The target is the small peptidoglycan-associated lipoprotein from Paenibacillus.

Target sequence: MRKLLLLALLVTLITGCSSNDREKAIDYLVKNQTNDVTVIVFGDKPSERSYIIDLQKNLQYINENLRTDNPIANVSYIDVSEKQQYNLEEIFKIQTYPHIIVFEKNQIVLEAQTPDEIVRFYEKEK

Starting nanobody, numbered sequentially rather than by an antibody scheme: EVQLVESGGGLVQAGGSLRLSCVASGIIFKFSAVAWYRQPPGNERDWVATISGSTTKYADSVKGRFTVSRDNAKNTLYLQMNSLEPEDTATYYCWDKWVSIWGQGTLVTVSS

A model of the two together, with the target as the first chain:
């Protein structure tokens, strides 16, 4: 009983530190938002122009057809090979690129690889 | 396909104001990180200001004098330049971070 409680406390402390770093990273990524949705694209090199253009077309489609009342306005690209304030790869367990995380406020609602997955997500939410 | 076109440069006396514009085609500024850079004669390009989402950032040399803004309906980036100094003389460039593309630039000359 006491040994299991000590192990649970140790796991909780480690998880708490991880959770605290994750919360700080999320706050950093979504700060100064004018609406509740933030789209972040993680890459390990500069993205192909066609990928970026496709992302923008898909986001425009979402705003015009699926989220007309609360359009997506907060979009960022992060190159993880550049120096970052947080170890975002480790915090978000990113293994393949490009990687998309969609936040609603401070909550992750979607992790994806392609812009089309964002469209499908919001089509289902509609 | 992707183009950025700056305008609004010209000759102005020290203490004056100018507003620069950058119109984009082939990309959507509201879904991007866009910036103003400037290249003084005979020097390298220096960062001036960035707008990404609702966040704006400024070089120390222009804080309080320059304001970056975006008109999403017109897909246009602006730089309002007030209290201009001769040291602000440069070619001003619009840059989109996401597609790594530059405009052709617009010349600003600030006379004493």
């Amino acid at each position: 009983m006491r040994k299991l409680l000590l192990l649970a406390l140790l796991v909780t402390l480690i998880t708490g530190c991880s959770s605290n770093d994750r919360e700080k990273a999320i706050d950093y990524l979504v700060k100064n938002q004018t609406n509740d949705v933030t789209v972040i694209v993680f890459g390990d090199k500069p993205s192909e122009r066609s990928y970026i253009i496709d992302l923008q077309k898909n986001l425009q489609y979402i705003n015009e057809n699926l989220r007309t009342d609360n359009p997506i306005a907060n979009v960022s690209y992060i190159d993880v090979s550049e120096k970052q304030q947080y170890n975002l790869e480790e915090i978000f367990k990113i293994q393949t690129y490009p990687h998309i995380i969609v936040f609603e406020k401070n909550q992750i609602v979607l992790e994806a690889q392609t812009p089309d997955e964002i469209v499908r997500f919001y089509e289902k939410e509609k | 396909e992707v183009q950025l076109v700056e305008s609004g440069g010209g000759l102005v006396q020290a203490g004056g104001s100018l507003r620069l514009s950058c119109v984009a085609s082939g990309i959507i500024f509201k879904f991007s990180a866009v910036a103003w850079y400037r290249q003084p004669p005979g020097n390298e390009r220096d960062w001036v200001a960035t707008i990404s989402g609702s966040t704006t950032k400024y070089a120390d040399s222009v804080k309080g004098r320059f304001t970056v803004s975006r008109d999403n309906a017109k897909n246009t980036l602006y730089l309002q330049m007030n209290s201009l100094e001769p040291e602000d003389t440069a070619t001003y460039y619009c840059w989109d971070k996401w597609v790594s593309i530059w405009g052709q630039g617009t010349l600003v000359t600030v006379s004493s």

Every structure and every verdict on binding here comes from computation, not measurement.

What happens when F31M replaces a phenylalanine in the binder's CDR1 loop with methionine? The substitution is predicted to impair binding. In the starting design, Phe31 rests against the target's Gln56, Leu59, Gln60 and Val75, and its backbone hydrogen-bonds to Gln56. Met31 keeps no lasting contact, and the nanobody docks differently. A flexible chain seems a poor stand-in for a broad, flat ring, so the starting design remains the current lead.

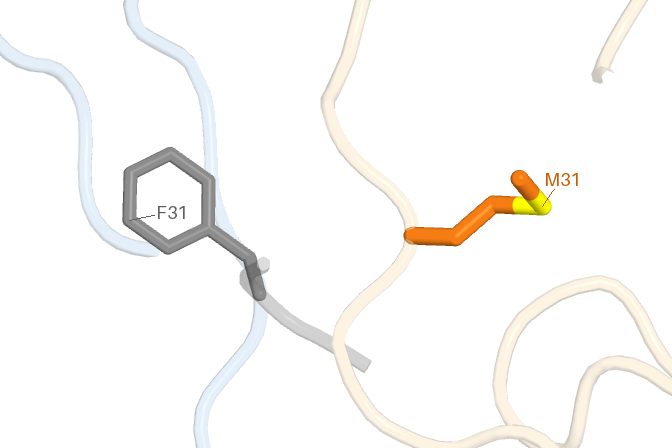
F31M, with the old binder laid onto the new pose, shows the old side chain in gray and the new in orange, while target residues, blue in these close-ups, are too distant to be drawn. Here and below, any dashes link polar atoms that lie close in one sampled model; some don't hold up in repeat predictions, and the text doesn't count them.

How does a branched hydrophobic side chain fare at that position, with F31I? This design is also predicted to impair binding. Ile31 retains none of the ring's contacts, and the pose again changes. Hydrophobicity alone appears insufficient here, which suggests that size and shape matter.

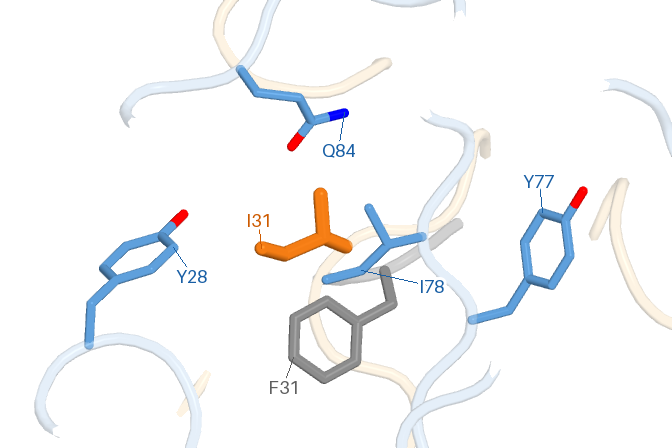
F31I is shown with the old binder laid onto the new pose, near target Tyr28, Tyr77, Ile78 and Gln84.

What does I28D do by placing a negative charge in CDR1? It is predicted to be harmful. The binder's Ile28 lies against the target's helical Gln56 and Gln60. Asp28 keeps the backbone hydrogen bond to Gln56 but gives up that packing. New contacts elsewhere, with target Gln33, Val75 and Tyr77, apparently do not compensate.

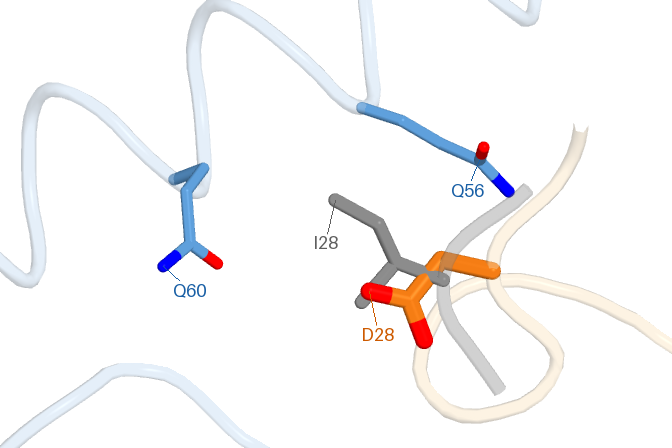
I28D is shown beside target Gln56 and Gln60.

What if all three binding loops change together, through K30R, S32D, G53N and V99G? The combination is predicted to destabilize the complex severely, and no reliable pose emerges. Binder positions 30, 32 and 53 only graze the target in the current lead, whereas Val99 in CDR3 sits against target Arg49 and Ile52. Glycine removes that side chain, a plausible cost, although the four effects cannot be separated.

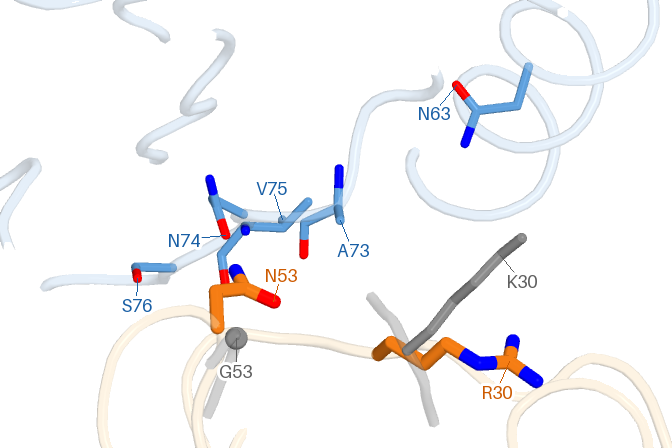
K30R and G53N are laid onto the earlier design's pose, with target Asn63, Ala73, Asn74, Val75 and Ser76.

How do I27A, S52G, V99K and I101V work as a set? They are predicted to impair binding greatly, leaving the nanobody's placement uncertain. Of the four original residues, only Val99 makes substantial contact. Lysine there would bring a positive charge close to the target's Arg49, so repulsion is one possible explanation, but the other substitutions may contribute.

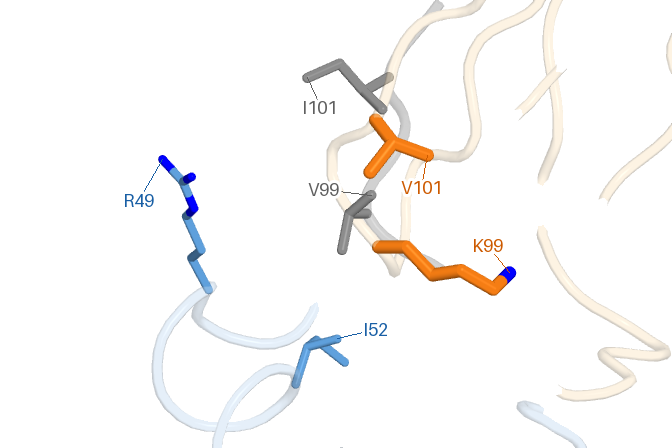
V99K and I101V are shown with target Arg49 and Ile52.

What follows from K30S, S52T, S54F and S100Y? This design is predicted to be very harmful, with no dependable pose. In the current lead, the binder's Ser54 in CDR2 hydrogen-bonds to the backbone of target Asn32, while the other three residues make only glancing contact. A phenylalanine side chain cannot form that bond, and two new rings might crowd the edges of the interface, though neither idea is tested alone.

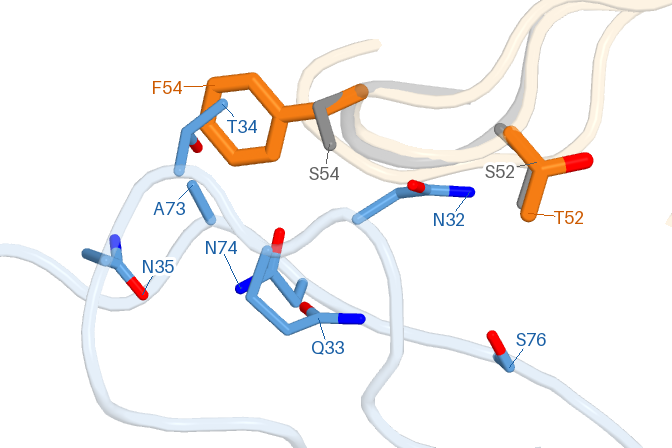
S54F and S52T are laid onto the earlier design's pose, among target residues including Asn32, Gln33, Asn74 and Ser76.

Where does the combination of I28F, F31Y, S32P and S100E take the design? It is predicted to destabilize the complex strongly, and the binder cannot be placed with confidence. Both CDR1 residues that lean on target Gln56 and Gln60 grow larger, while proline restricts the neighboring backbone. The loop may no longer fit the helix, but no single substitution can be blamed.

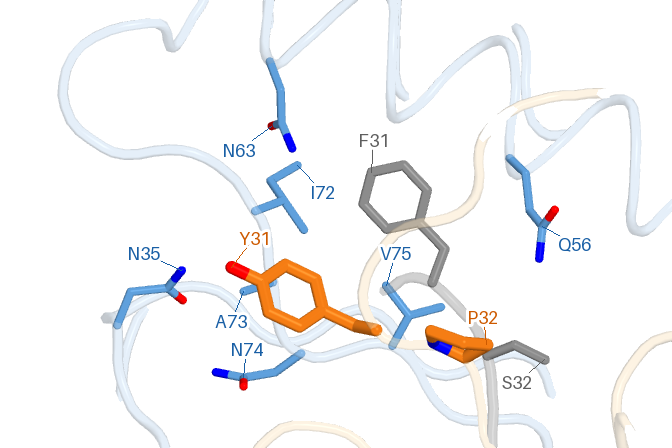
F31Y and S32P are laid onto the earlier design's pose, with target residues including Gln56, Asn63 and Val75.

What is the effect of S100D alone, in CDR3? It is predicted to improve binding, and this design becomes the current lead. Both serine and aspartate only brush the target's Arg49, and the binder's Trp98 loses contact with target Leu55, so the contacts do not explain the gain. Attraction between the new negative charge and the arginine is a reasonable guess.

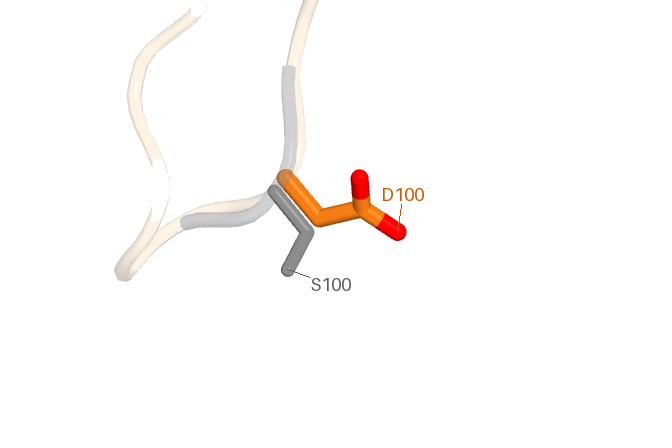
S100D is shown with no target residue close enough to be drawn.

With Asp100 carried forward, what do G26T, S54D, W98Y and V99A bring? Together they are predicted to impair binding sharply, and no trustworthy pose results. In the current lead, the binder's Trp98 spans target Ile52, Val75, Ser76 and Tyr77, bridging a helix and a strand, with Val99 alongside. Shrinking both probably sacrifices buried surface, although the two peripheral substitutions could also matter.

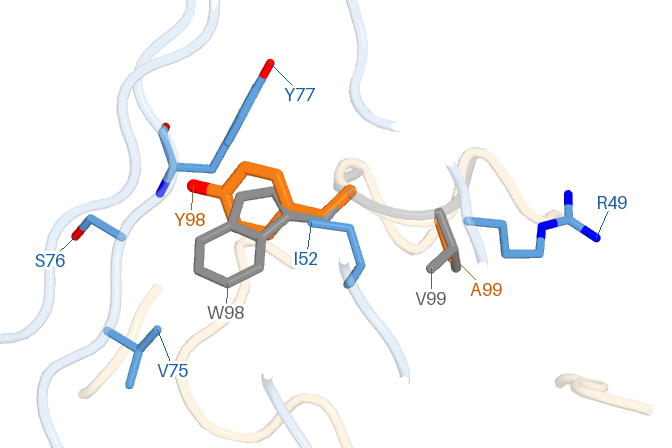
W98Y and V99A are laid onto the earlier design's pose, with target Arg49, Ile52, Val75, Ser76 and Tyr77.

How does the complex respond to V99Q by itself? The substitution is predicted to be highly harmful. Gln99 still meets target Ile52 and adds a hydrogen bond to Gln56, but loses valine's packing and backbone hydrogen bond with Arg49. The pose shifts, and the binder's Ile28 slips away from target Gln60. One new hydrogen bond seems not to repay the loss of a compact hydrophobic fit.

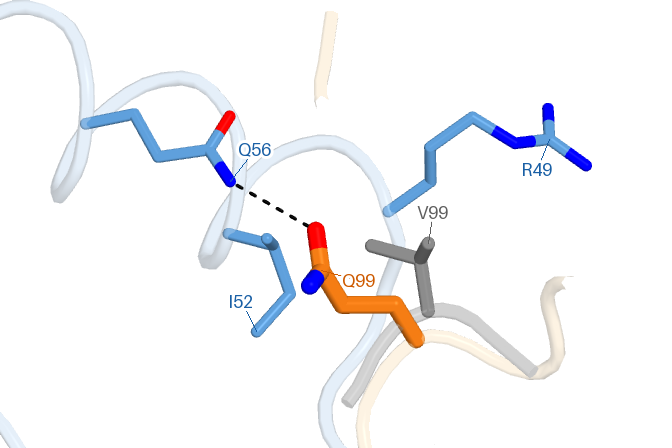
V99Q is shown with target Arg49, Ile52 and Gln56.

What does F31I do now that Asp100 is present? It is predicted to destabilize the complex greatly. As before, Ile31 holds none of phenylalanine's contacts with target Gln56, Leu59, Gln60 and Val75, and the nanobody takes another pose. The change in CDR3 evidently does not relieve the need for this ring.

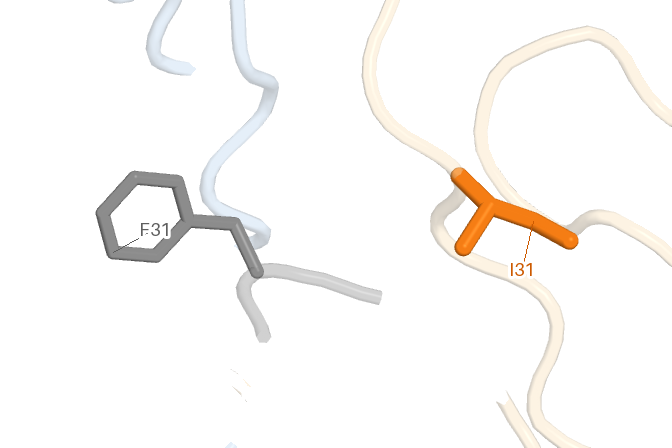
F31I is shown with the old binder laid onto the new pose and no target residue near enough to draw.

What comes of K30Q, which trades a positive charge in CDR1 for a neutral amide? It is predicted to be helpful and joins S100D in the current lead. Lys30 skims target Gln60, Asn63 and Ala73, while Gln30 skims Asn63, Ile72 and Ala73. These faint contacts offer no clear explanation, though a shorter, uncharged side chain may sit more comfortably at the rim.

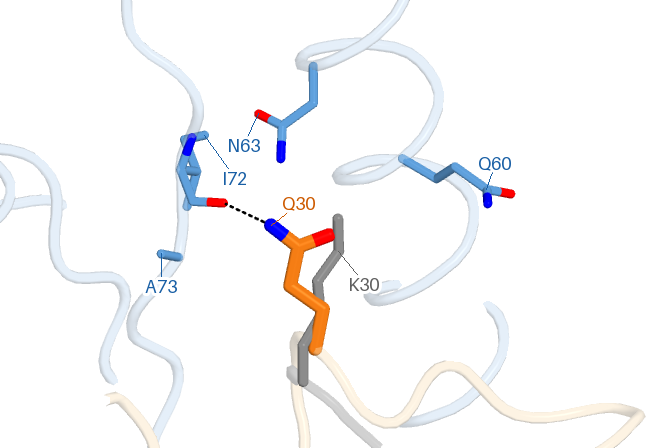
K30Q is shown with target Gln60, Asn63, Ile72 and Ala73.

How does I28D behave in this new background? It is predicted to impair binding severely. Asp28 again keeps the backbone bond to target Gln56 while losing the packing against Gln56 and Gln60, and this time the pose shifts. A new salt bridge between binder Lys97 and target Glu82 does not rescue the design. A charged group may be costly against these neutral glutamines.

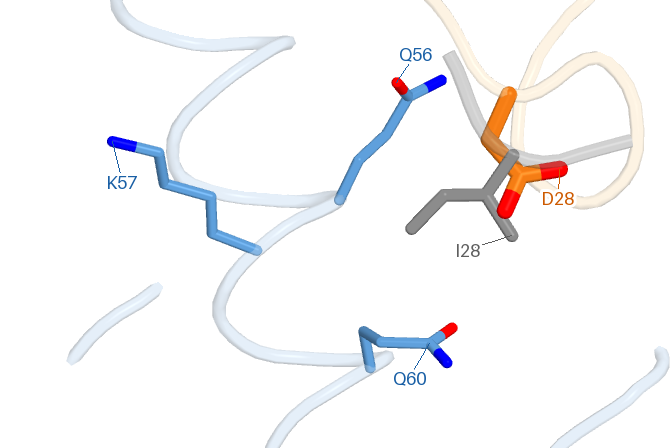
I28D is shown with target Gln56, Lys57 and Gln60.

What results when I27L and I28N in CDR1 accompany S52Q and G53N in CDR2? The set is predicted to stabilize the complex, and all four enter the current lead. The binder's Leu27 stays peripheral. Asn28 preserves isoleucine's contacts with target Gln56 and hydrogen-bonds to Gln60, plausibly because an amide, unlike aspartate, can both donate and accept.

In CDR2, two previously little-used positions engage the target strand: Gln52 hydrogen-bonds to Ser76, while Asn53 lies against Asn74 and bonds to the backbone of Val75. The binder's Trp98 also gains a backbone hydrogen bond to target Ser47. This design alone cannot apportion the credit.

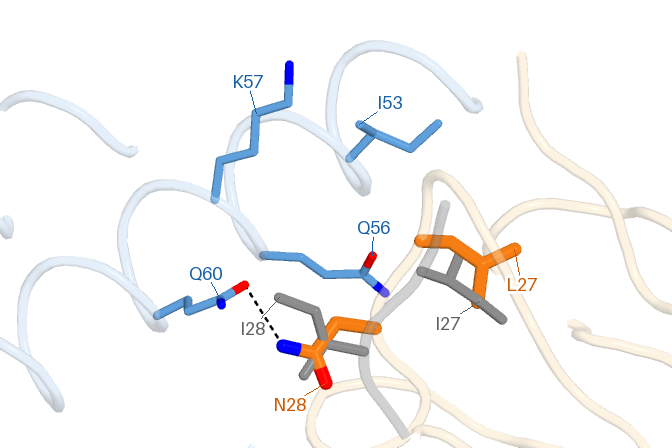
I28N and I27L are shown with target Ile53, Gln56, Lys57 and Gln60.

What if K97Y adds an aromatic ring to CDR3? The substitution is predicted to be harmful. Lys97 lightly touches target Ser47, whereas Tyr97 finds no steady partner. Its neighbors also lose ground: Trp98 drops its backbone bond to target Ser47, and Val99 its contact with target Ile53. A residue with little direct contact may still help position its loop.

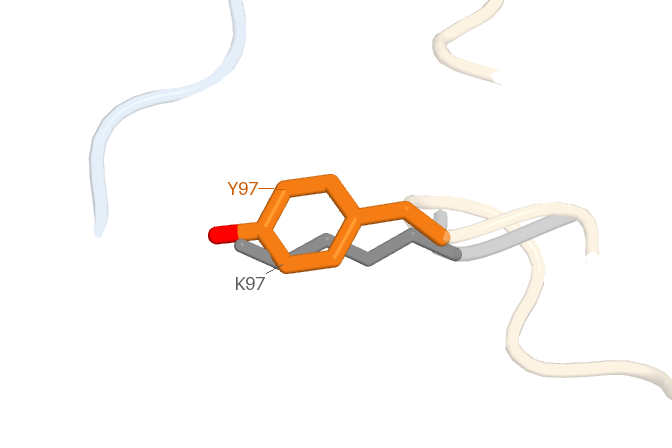
K97Y is shown with no target residue within drawing distance.

What happens when F31G removes the side chain at position 31 altogether? This design is predicted to destabilize the complex drastically. The ring's contacts with the target helix and Val75 vanish, and in a different pose Gly31 merely grazes target Tyr77, Ile78, Asp79 and Gln84. Like methionine and isoleucine, glycine points to Phe31 as an anchor for the binder's orientation.

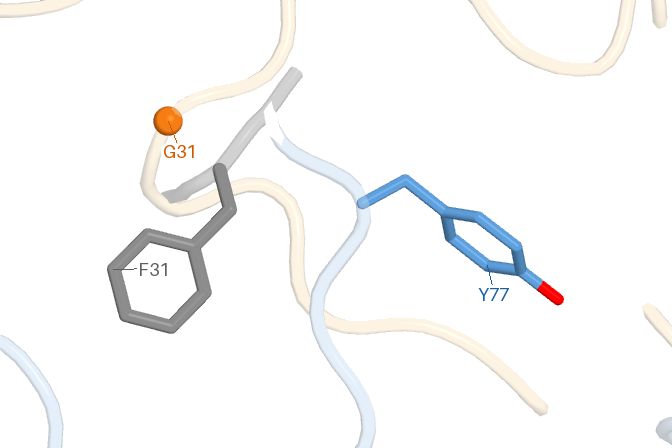
F31G is shown with the old binder laid onto the new pose, near target Tyr77.

What does shortening a CDR2 amide through Q52N change? It is predicted to be harmless, with no clear benefit, so the current lead keeps Gln52. Asn52 bonds to the backbone of target Tyr77 instead of to Ser76. Other contacts rearrange: binder Phe31 and Ser32 gain hydrogen bonds, while Asn53 and Trp98 lose theirs. The gains and losses appear to balance.

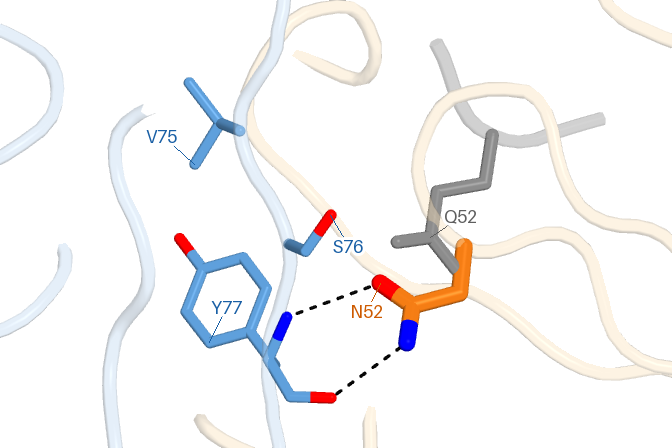
Q52N is shown with target Val75, Ser76 and Tyr77.

How does the design fare when N53G restores the original glycine? The reversal is predicted to impair binding, so Asn53 stays. Gly53 loses the packing against target Asn74 and the bond to the Val75 backbone. Binder Gln52 also loses its bond to target Ser76, and new bonds from CDR1 do not make up the difference. This isolates Asn53 as useful in its present surroundings.

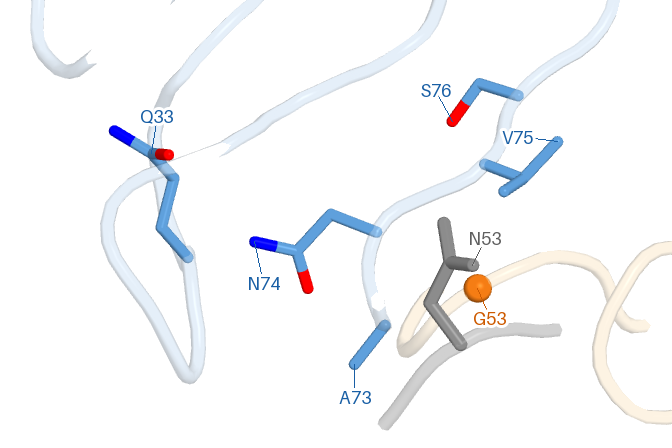
N53G is shown with target Gln33, Ala73, Asn74, Val75 and Ser76.

The best design overall carries I27L, I28N, K30Q, S52Q, G53N and S100D. It is predicted to bind far better than the start, with a confidently modelled interface.

Final sequence: EVQLVESGGGLVQAGGSLRLSCVASGLNFQFSAVAWYRQPPGNERDWVATIQNSTTKYADSVKGRFTVSRDNAKNTLYLQMNSLEPEDTATYYCWDKWVDIWGQGTLVTVSS

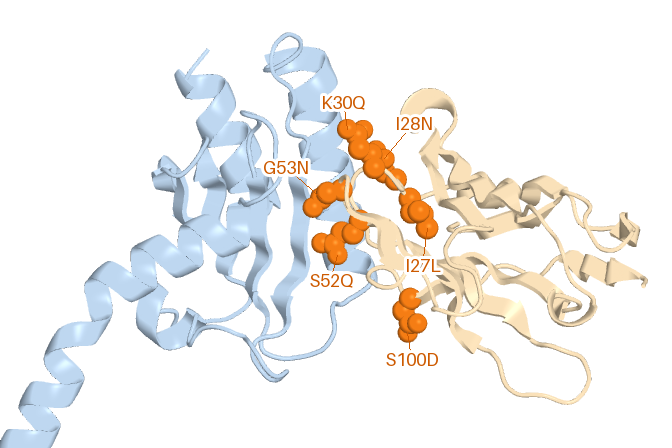
The whole final complex shows the target in pale blue and the binder in pale orange, with side chains that differ from the start as orange spheres.

For this target, the predictions favor a hydrophobic core bordered by neutral hydrogen-bonding groups. The binder's Phe31 supplies a flat ring against target Gln56, Leu59, Gln60 and Val75, and compact Val99 fits against target Arg49, Ile52 and Ile53. The large ring of Trp98 bridges helix and strand, though it is never changed alone.

Around that core, the predictions favor amides at binder position 28, facing target Gln56 and Gln60, and at 52 and 53, along the strand from Asn74 to Tyr77. Either glutamine or asparagine serves at 52. At the binder's rim, they prefer glutamine to lysine at 30, and aspartate to serine at 100, near target Arg49.

They argue against removing the ring at 31, or placing aspartate at 28, tyrosine at 97 or a long polar side chain at 99. New hydrogen bonds and salt bridges look most promising when they leave the core's packing and pose intact.